# Designing a minibinder against a bacterial DUF4157 domain-containing protein

Target sequence: MIYVSAHGTNEVRRKFTEAITWWFIDKQLPRYKNLSISVDITKVDDAQGTCIYDGEVFHIEVDKSLKGKDFIECLFHELVHVEQHLKNLYEINEEHQHIPYTDRVFEQDAYTRSELLCEEYINKEWTDYARRSTKIRDLVA

Starting binder sequence: QNPEEEEGESEEEREEELMEELVNLFIVIAIANGLDFDWDEVEEKVKSMTVEEIAEEVIKMAKAQ

The predicted pose of the binder on its target:
Amino acid sequence: MIYVSAHGTNEVRRKFTEAITWWFIDKQLPRYKNLSISVDITKVDDAQGTCIYDGEVFHIEVDKSLKGKDFIECLFHELVHVEQHLKNLYEINEEHQHIPYTDRVFEQDAYTRSELLCEEYINKEWTDYARRSTKIRDLVA
Amino acid sequence: QNPEEEEGESEEEREEELMEELVNLFIVIAIANGLDFDWDEVEEKVKSMTVEEIAEEVIKMAKAQ
């Protein structure tokens, strides 16, 4: 069973966050049937976002001051860490020492892919608009 | 026509889903157009608008691009 929940004071932002997170899961994690992701839109000290796994739930934090595209990219950055963990590429909460070179490689992967995923998500919405444009125009007529 | 699937989904639920889709599209087009916005201002705006009004804004912003 898959659980996705966003938390914060802004309902529109929570719903938008959940929609993006579901899109990521469907696109990047289609074979994972047991997954719980909680996204807290809050003040984040010393970072734009965080991702922690407690053995059951991925707890993502995204800084509430992030605007527009930066918010989407930060969310995807943390979701890439979920994917890295699930695919046994990089342990989020490993107790043993992380090798600094390895940490840099997976952070760079998250930065690069977050930018691409943001562009893909924006393009997906334009494709959906083009497909539904007649229905949308009918609402206004 | 009123499909049988309506028993599992009310007209209010369908309208809410459509509104959510239009709001997400509005947000993404605004971001793609490079608009700076305050999330609280967006929430206030969206909550004061009908489905038809959001659709009109989406169309306007799509043409501006």

All structures and outcomes here are computed predictions, and real binding may differ.

## Contacts along the binder's helices

Q: What happens when the starting binder takes I31N in helix 1 and E43D in helix 2?

A: Predicted affinity is far lower, so the starting design remains the current lead. Binder Ile31 packs against target Gly68, Lys69 and Ile72, whereas polar Asn31 touches only Gly68. The shorter Asp43 hydrogen-bonds to the backbone of target Val12 instead of Glu11, and binder Lys47 loses its salt bridge to Glu11. Either substitution could be responsible.

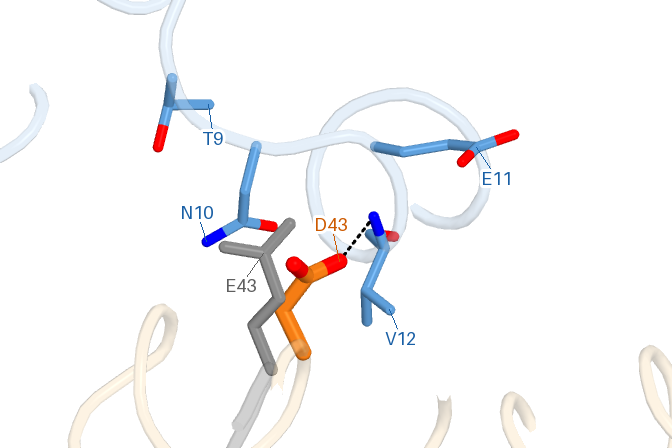
E43D beside target Asn10, Glu11 and Val12, with the old side chain gray, the new one orange and target residues blue. Only one of the repeated predictions is pictured each time, with dashes for its possible hydrogen bonds; the text follows the consensus of the predictions, so the two can differ.

Q: How does a candidate with two aromatic substitutions, L22Y in helix 1 and E52W in helix 3, compare?

A: Predicted affinity is about the same, and neither is kept. Tyr22 retains leucine's contact with target Ile136 and adds Leu139, while Trp52 rests on Leu139 and Val140, which glutamate only grazed. Binder Leu18 loses its own contact with Leu139, however, so the larger side chains may simply redistribute the packing.

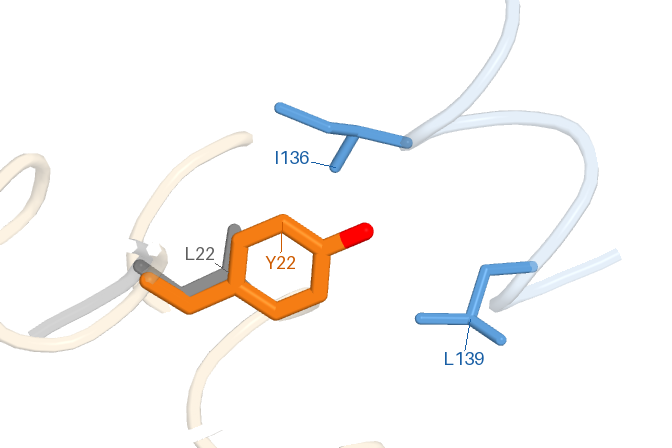
L22Y beside target Ile136 and Leu139.

Q: What about combining L25M and I27Y in helix 1 with E52V and A55G in helix 3?

A: The result is a large predicted loss. Met25 trades target Glu125 for Asp128, Tyr27 adds target Val12, and Val52 settles on target Leu139 and Val140. Gly55 gives up alanine's contact with Leu139, and glycine tends to destabilize helices. Binder Trp39, Asp40 and Glu43 also lose hydrogen bonds to target Asn10 and Glu11. No single substitution can be blamed.

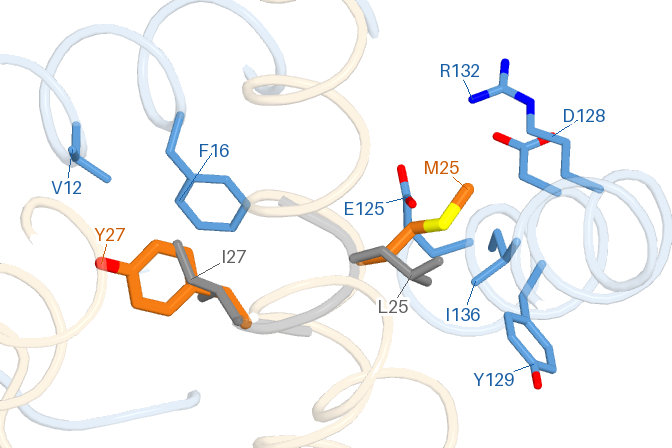
L25M and I27Y among target Val12, Phe16, Glu125, Asp128 and Tyr129.

Q: What do V51E and E56K, both in helix 3, do?

A: Together they are expected to reduce affinity. Lys56 gains contact with target Val140, but Glu51 hardly reaches target Leu139, against which valine packed. A charged side chain is probably a poor partner for that leucine, though the pair is not separated.

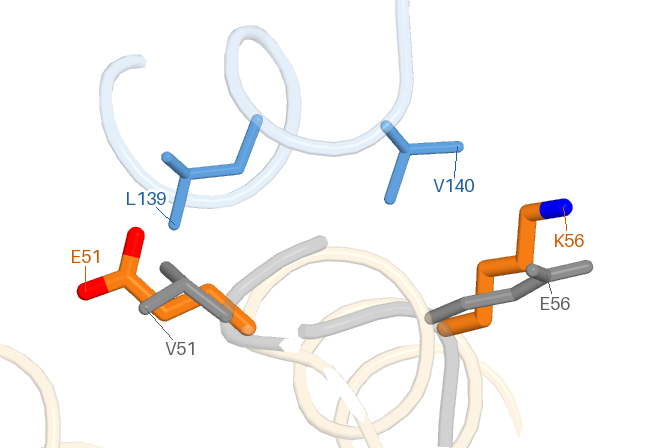
V51E and E56K near target Leu139 and Val140.

## Binder helix 1 and the target's Ile72 and Tyr129

Q: What follows from I31V alone?

A: Predicted affinity is essentially unchanged, and the current lead stays. Valine is a carbon shorter than isoleucine but still branched and nonpolar, and it preserves the contacts with target Gly68, Lys69 and Ile72.

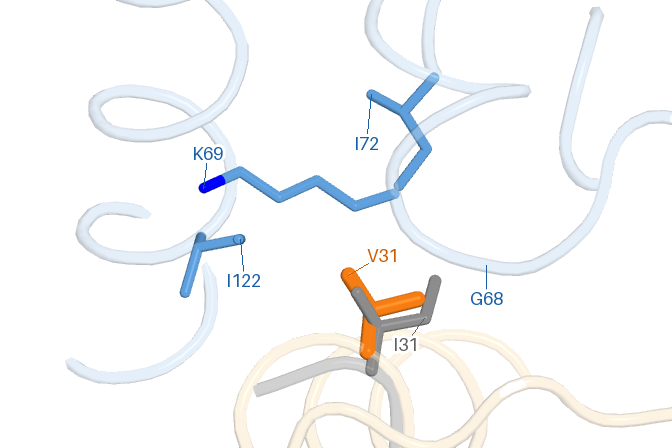
I31V against target Gly68, Lys69, Ile72 and Ile122.

Q: How does N2S, near the binder's N-terminus, fare with L25T in helix 1?

A: The predicted effect is positive, and this candidate becomes the current lead. Position 2 has no lasting target contact before or after. Thr25 keeps leucine's contact with target Tyr129 but drops the one with Glu125. Elsewhere, binder Ile31 reaches target Phe16 and binder Glu56 reaches target Val140. A smaller, more polar residue may sit more comfortably near acidic Glu125, although a contribution from Ser2 cannot be excluded.

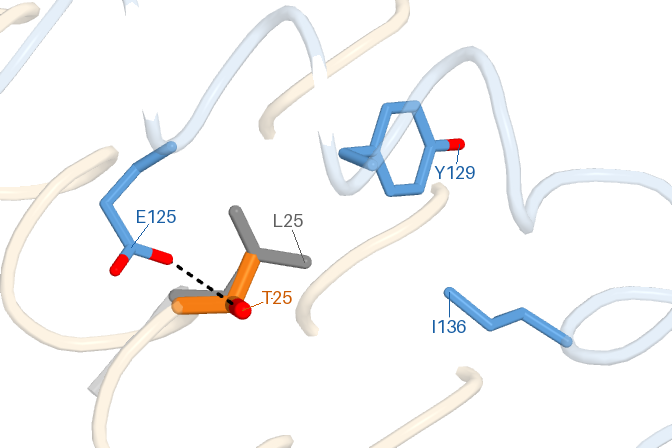
L25T near target Glu125, Tyr129 and Ile136.

Q: On this new background, what comes of pairing I31V with I59D in helix 3?

A: The candidate is inferior by the score. Val31 loses target Phe16 but holds its other partners. Asp59 gains a hydrogen bond to target Tyr129 while abandoning isoleucine's packing against Ile136, Arg137 and Val140. Since I31V was neutral earlier, placing a charge at this largely hydrophobic site is the likelier cause.

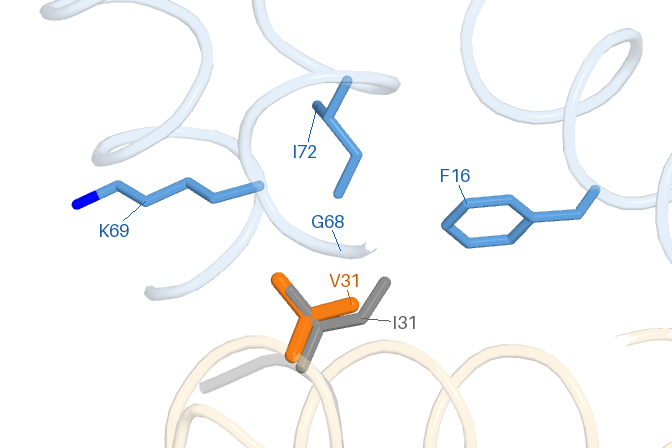
I31V beside target Phe16, Gly68, Lys69 and Ile72.

Q: What is the effect of E20K, T25S and I31M in helix 1, together with E56D in helix 3?

A: They are expected to reduce affinity sharply. Lys20 forfeits glutamate's salt bridge to target Lys15, Met31 loses target Lys69, and binder Ala55 and Val58 come away from target Leu139 and Tyr129. Ser25 does hydrogen-bond to target Glu125, and Asp56 forms a salt bridge with target Arg137, but these apparently cannot compensate.

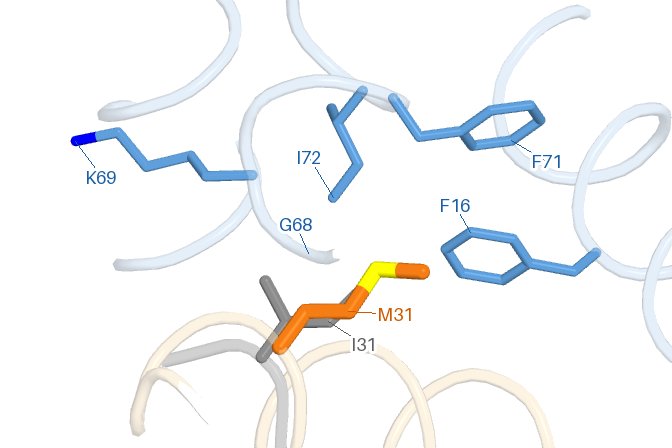
I31M among target Phe16, Gly68, Lys69, Phe71 and Ile72.

## Around the target's Gly68 loop and Trp126

Q: What happens when W39Y exchanges one aromatic residue for another in helix 2?

A: It brings a predicted gain and is carried into the current lead. Like tryptophan, Tyr39 packs against target Arg13 and Phe16 and makes a backbone hydrogen bond to Asn10. It gives up Val12 but adds Lys67, Gly68 and Phe71, and hydrogen-bonds to the Gly68 backbone. Binder Phe37 also gains a backbone-to-backbone hydrogen bond with Gly68. The slimmer, hydroxyl-tipped ring seems to let the binder settle against this loop.

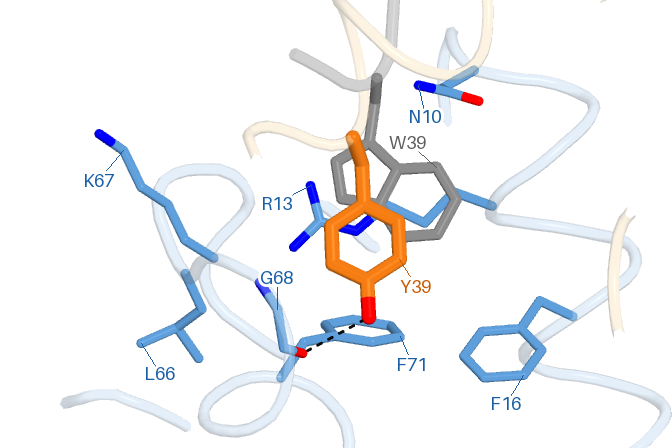
W39Y among target Asn10, Arg13, Phe16, Lys67, Gly68 and Phe71.

Q: And A62E, in helix 3?

A: Predicted affinity is lower. Glu62 keeps alanine's contacts with target Trp126 and Tyr129, and adds a hydrogen bond to Tyr129 and a salt bridge to Arg137. The contacts alone do not explain the result. One possibility is that stripping water from a carboxylate beside aromatic rings costs more than the new bonds return.

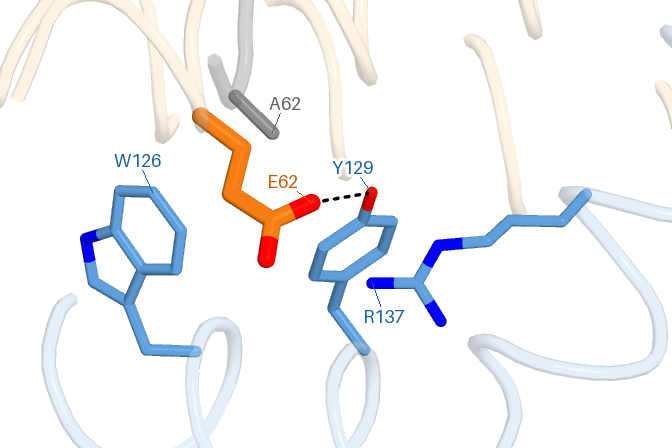
A62E beside target Trp126, Tyr129 and Arg137.

Q: With binder Tyr39 in place, how does I31V alone compare?

A: The predicted effect is neutral, and isoleucine stays. Val31 keeps target Gly68, Lys69 and Ile72 and also touches Ile122. The site appears to accept either branched hydrophobic residue.

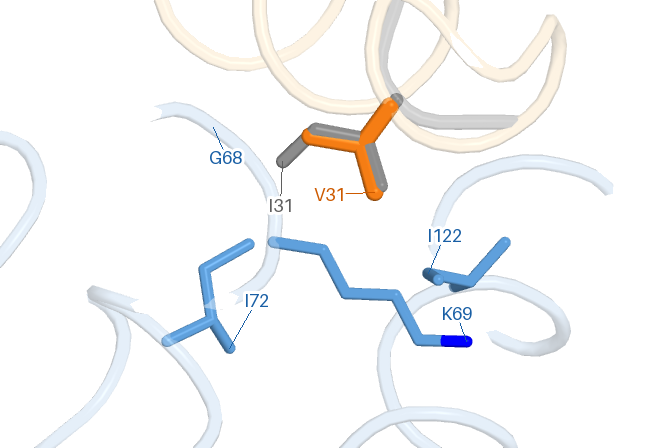
I31V against target Gly68, Lys69, Ile72 and Ile122.

Q: What does F37Y do in the loop between binder helices 1 and 2?

A: The predicted effect is negative. Tyr37 retains the backbone hydrogen bond to target Gly68 but no longer packs against it. Binder Ile31 also loses target Ile72, and binder Glu43 loses its hydrogen bond to the target's Glu11 backbone. The added hydroxyl may nudge the neighboring helices out of place.

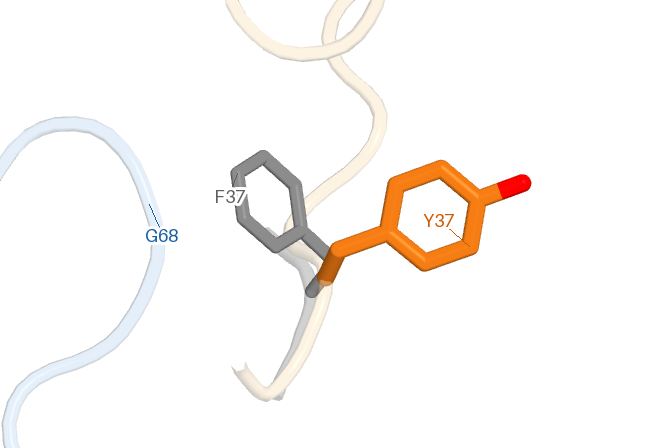
F37Y beside target Gly68.

Q: How does I31N fare by itself?

A: The candidate is far inferior by the score. Asn31 touches only target Gly68, losing Lys69 and Ile72. Valine is similar in size and is tolerated, so the trouble is probably the polar amide. This substitution could also account for much of the first candidate's predicted loss.

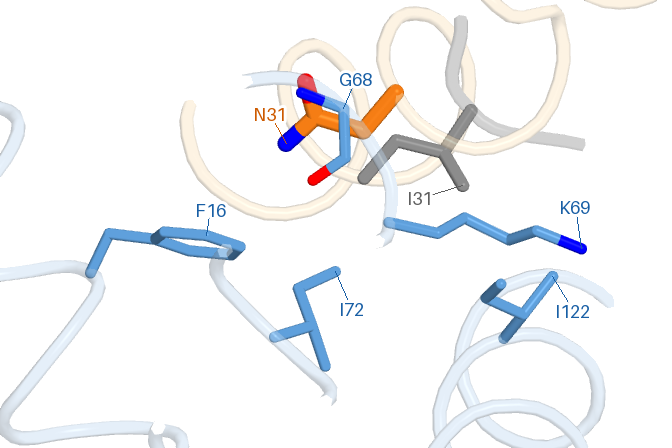
I31N near target Phe16, Gly68, Lys69, Ile72 and Ile122.

## Target Phe16 and the surrounding surface

Q: What results from E20K with I27V, both in helix 1?

A: Predicted affinity is much lower. Lys20 replaces the salt bridge to target Lys15 with a close approach of two positive charges. Val27 still contacts target Phe16, while binder Tyr39 loses its hydrogen bond to target Asn10. Both candidates carrying E20K fare poorly, which makes the charge reversal a suspect, though it is never tested alone.

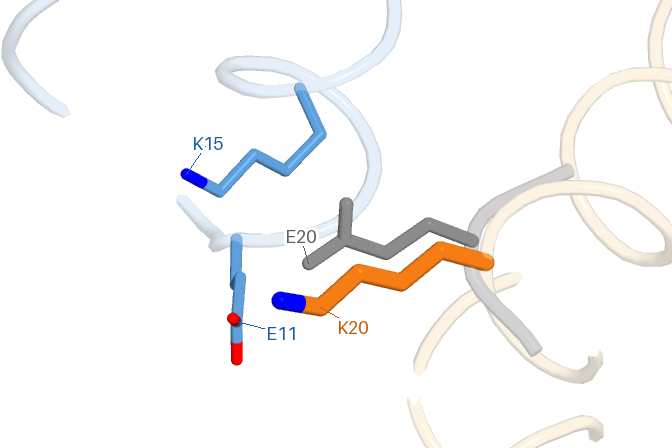
E20K near target Glu11 and Lys15.

Q: What about V28A in helix 1 with E43V in helix 2?

A: This pair is expected to reduce affinity greatly. Binder Val28 nestles among target Phe16, Tyr121, Ile122 and Glu125, but alanine reaches only Glu125, probably leaving a gap. Val43 cannot make glutamate's hydrogen bond to the target's Glu11 backbone, and binder Tyr39 and Asp40 lose theirs to target Asn10. Both substitutions may contribute.

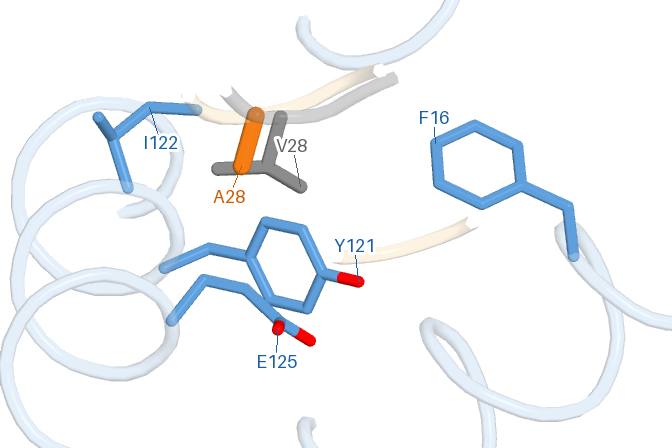
V28A facing target Phe16, Tyr121, Ile122 and Glu125.

Q: Back in the binder's loop, what does F37D do?

A: It causes a large predicted loss. Asp37 merely brushes target Lys67 and Gly68, losing both the packing and the backbone hydrogen bond. As with tyrosine here, binder Ile31 and Glu43 lose their links to target Ile72 and Glu11. A wholly nonpolar ring seems to hold this region in position best.

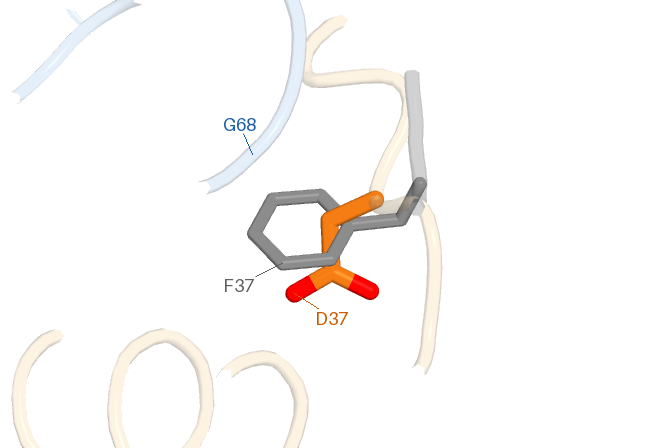
F37D near target Gly68.

Q: How do E15D, I29L, I31V and N33A, all in helix 1, perform together?

A: They are expected to enhance affinity, and all four enter the current lead. Binder positions 15 and 33 have no persistent target contact before or after. Leu29 keeps target Trp126 but drops Tyr129, and Val31 adds target Ile122. Binder Thr25 gains a hydrogen bond to target Glu125, while binder Glu20 loses its salt bridge to target Lys15.

I31V alone was neutral, so the gain presumably involves the other substitutions. Leucine and alanine favor helices more than the residues they replace, which may help, but the contacts offer no clear explanation.

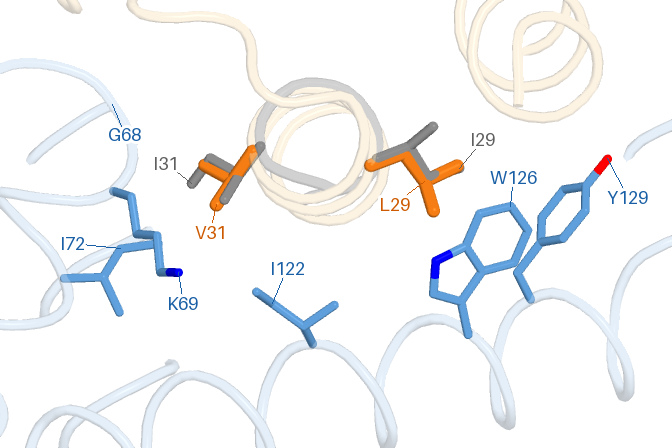
I31V and I29L beside target Gly68, Lys69, Ile72, Ile122, Trp126 and Tyr129.

Q: What happens with I27R in helix 1 and D38S in the following loop?

A: The predicted effect is strongly negative, and the binder cannot be placed reliably on the target. In the current lead, Ile27 lies against target Phe16, while Asp38 scarcely touches target Lys67. A long, charged arginine at the hydrophobic contact is the more plausible cause, but there are no dependable new contacts to confirm it.

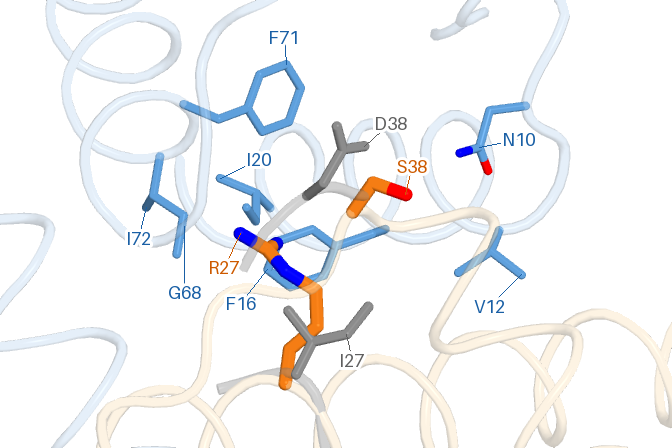
I27R and D38S, overlaid on the earlier design's pose, near target Val12, Phe16, Phe71 and Ile72.

Q: What comes of combining V28R, L29W, Y39S and E52M across the three helices?

A: Predicted affinity is far lower, with no trustworthy bound arrangement. Arginine replaces the compact valine beside target Phe16 and Ile122, tryptophan adds bulk by target Trp126, and serine removes the ring spanning target Phe16 and Gly68. Position 52 was only marginally in contact. Any of the first three could plausibly disrupt the fit.

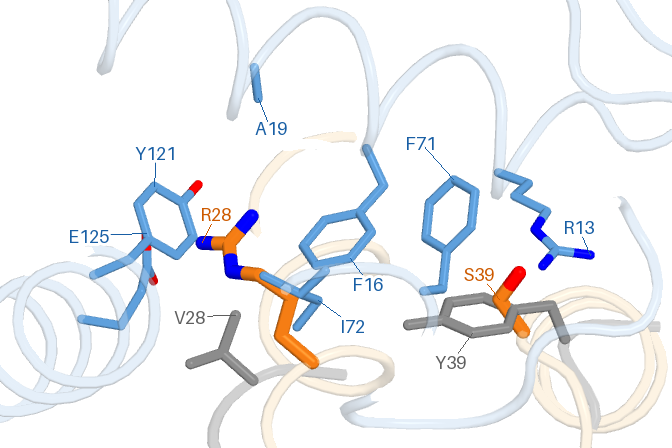
Y39S and V28R, overlaid on the earlier design's pose, near target Arg13, Phe16, Phe71, Tyr121 and Glu125.

## What the target asks of a binder

The best design carries N2S, E15D, L25T, I29L, I31V, N33A and W39Y. It is far superior to the start by the score, and its interface is predicted with confidence.

Final binder sequence: QSPEEEEGESEEERDEELMEELVNTFIVLAVAAGLDFDYDEVEEKVKSMTVEEIAEEVIKMAKAQ

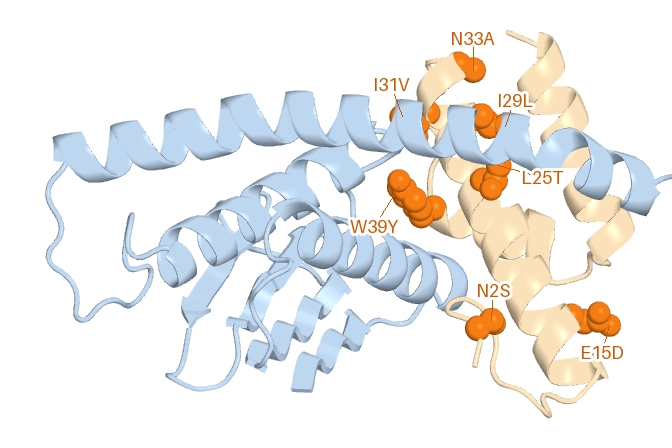
The final complex, with the target pale blue, the binder pale orange and side chains that differ from the start shown as orange spheres.

The predictions favor a hydrophobic center on binder helix 1. Ile27 and Val28 cover target Phe16, with Val28 also reaching Tyr121 and Ile122, and position 31 takes isoleucine or valine against target Lys69 and Ile72. At the target's Gly68 loop, single substitutions favor tyrosine over tryptophan at binder position 39, and phenylalanine over tyrosine or aspartate at 37.

The favored design also keeps nonpolar Leu29, Val51, Ala55, Val58, Ile59 and Ala62 along the target surface formed by Trp126, Tyr129, Ile136 and Leu139. Its polar contacts include binder Thr25 with target Glu125, binder Glu21 with target Arg132, and binder Asp40 and Glu43 with target Asn10 and Glu11. These are not tested individually.

The predictions argue against asparagine at binder position 31 and acidic residues at 37 or 62. Less directly, from combined substitutions, they disfavor charges at 27, 28, 51 and 59, lysine at 20, and shrinking Val28 or Ala55. Overall, they favor preserving close nonpolar packing over adding hydrogen bonds or salt bridges at its expense.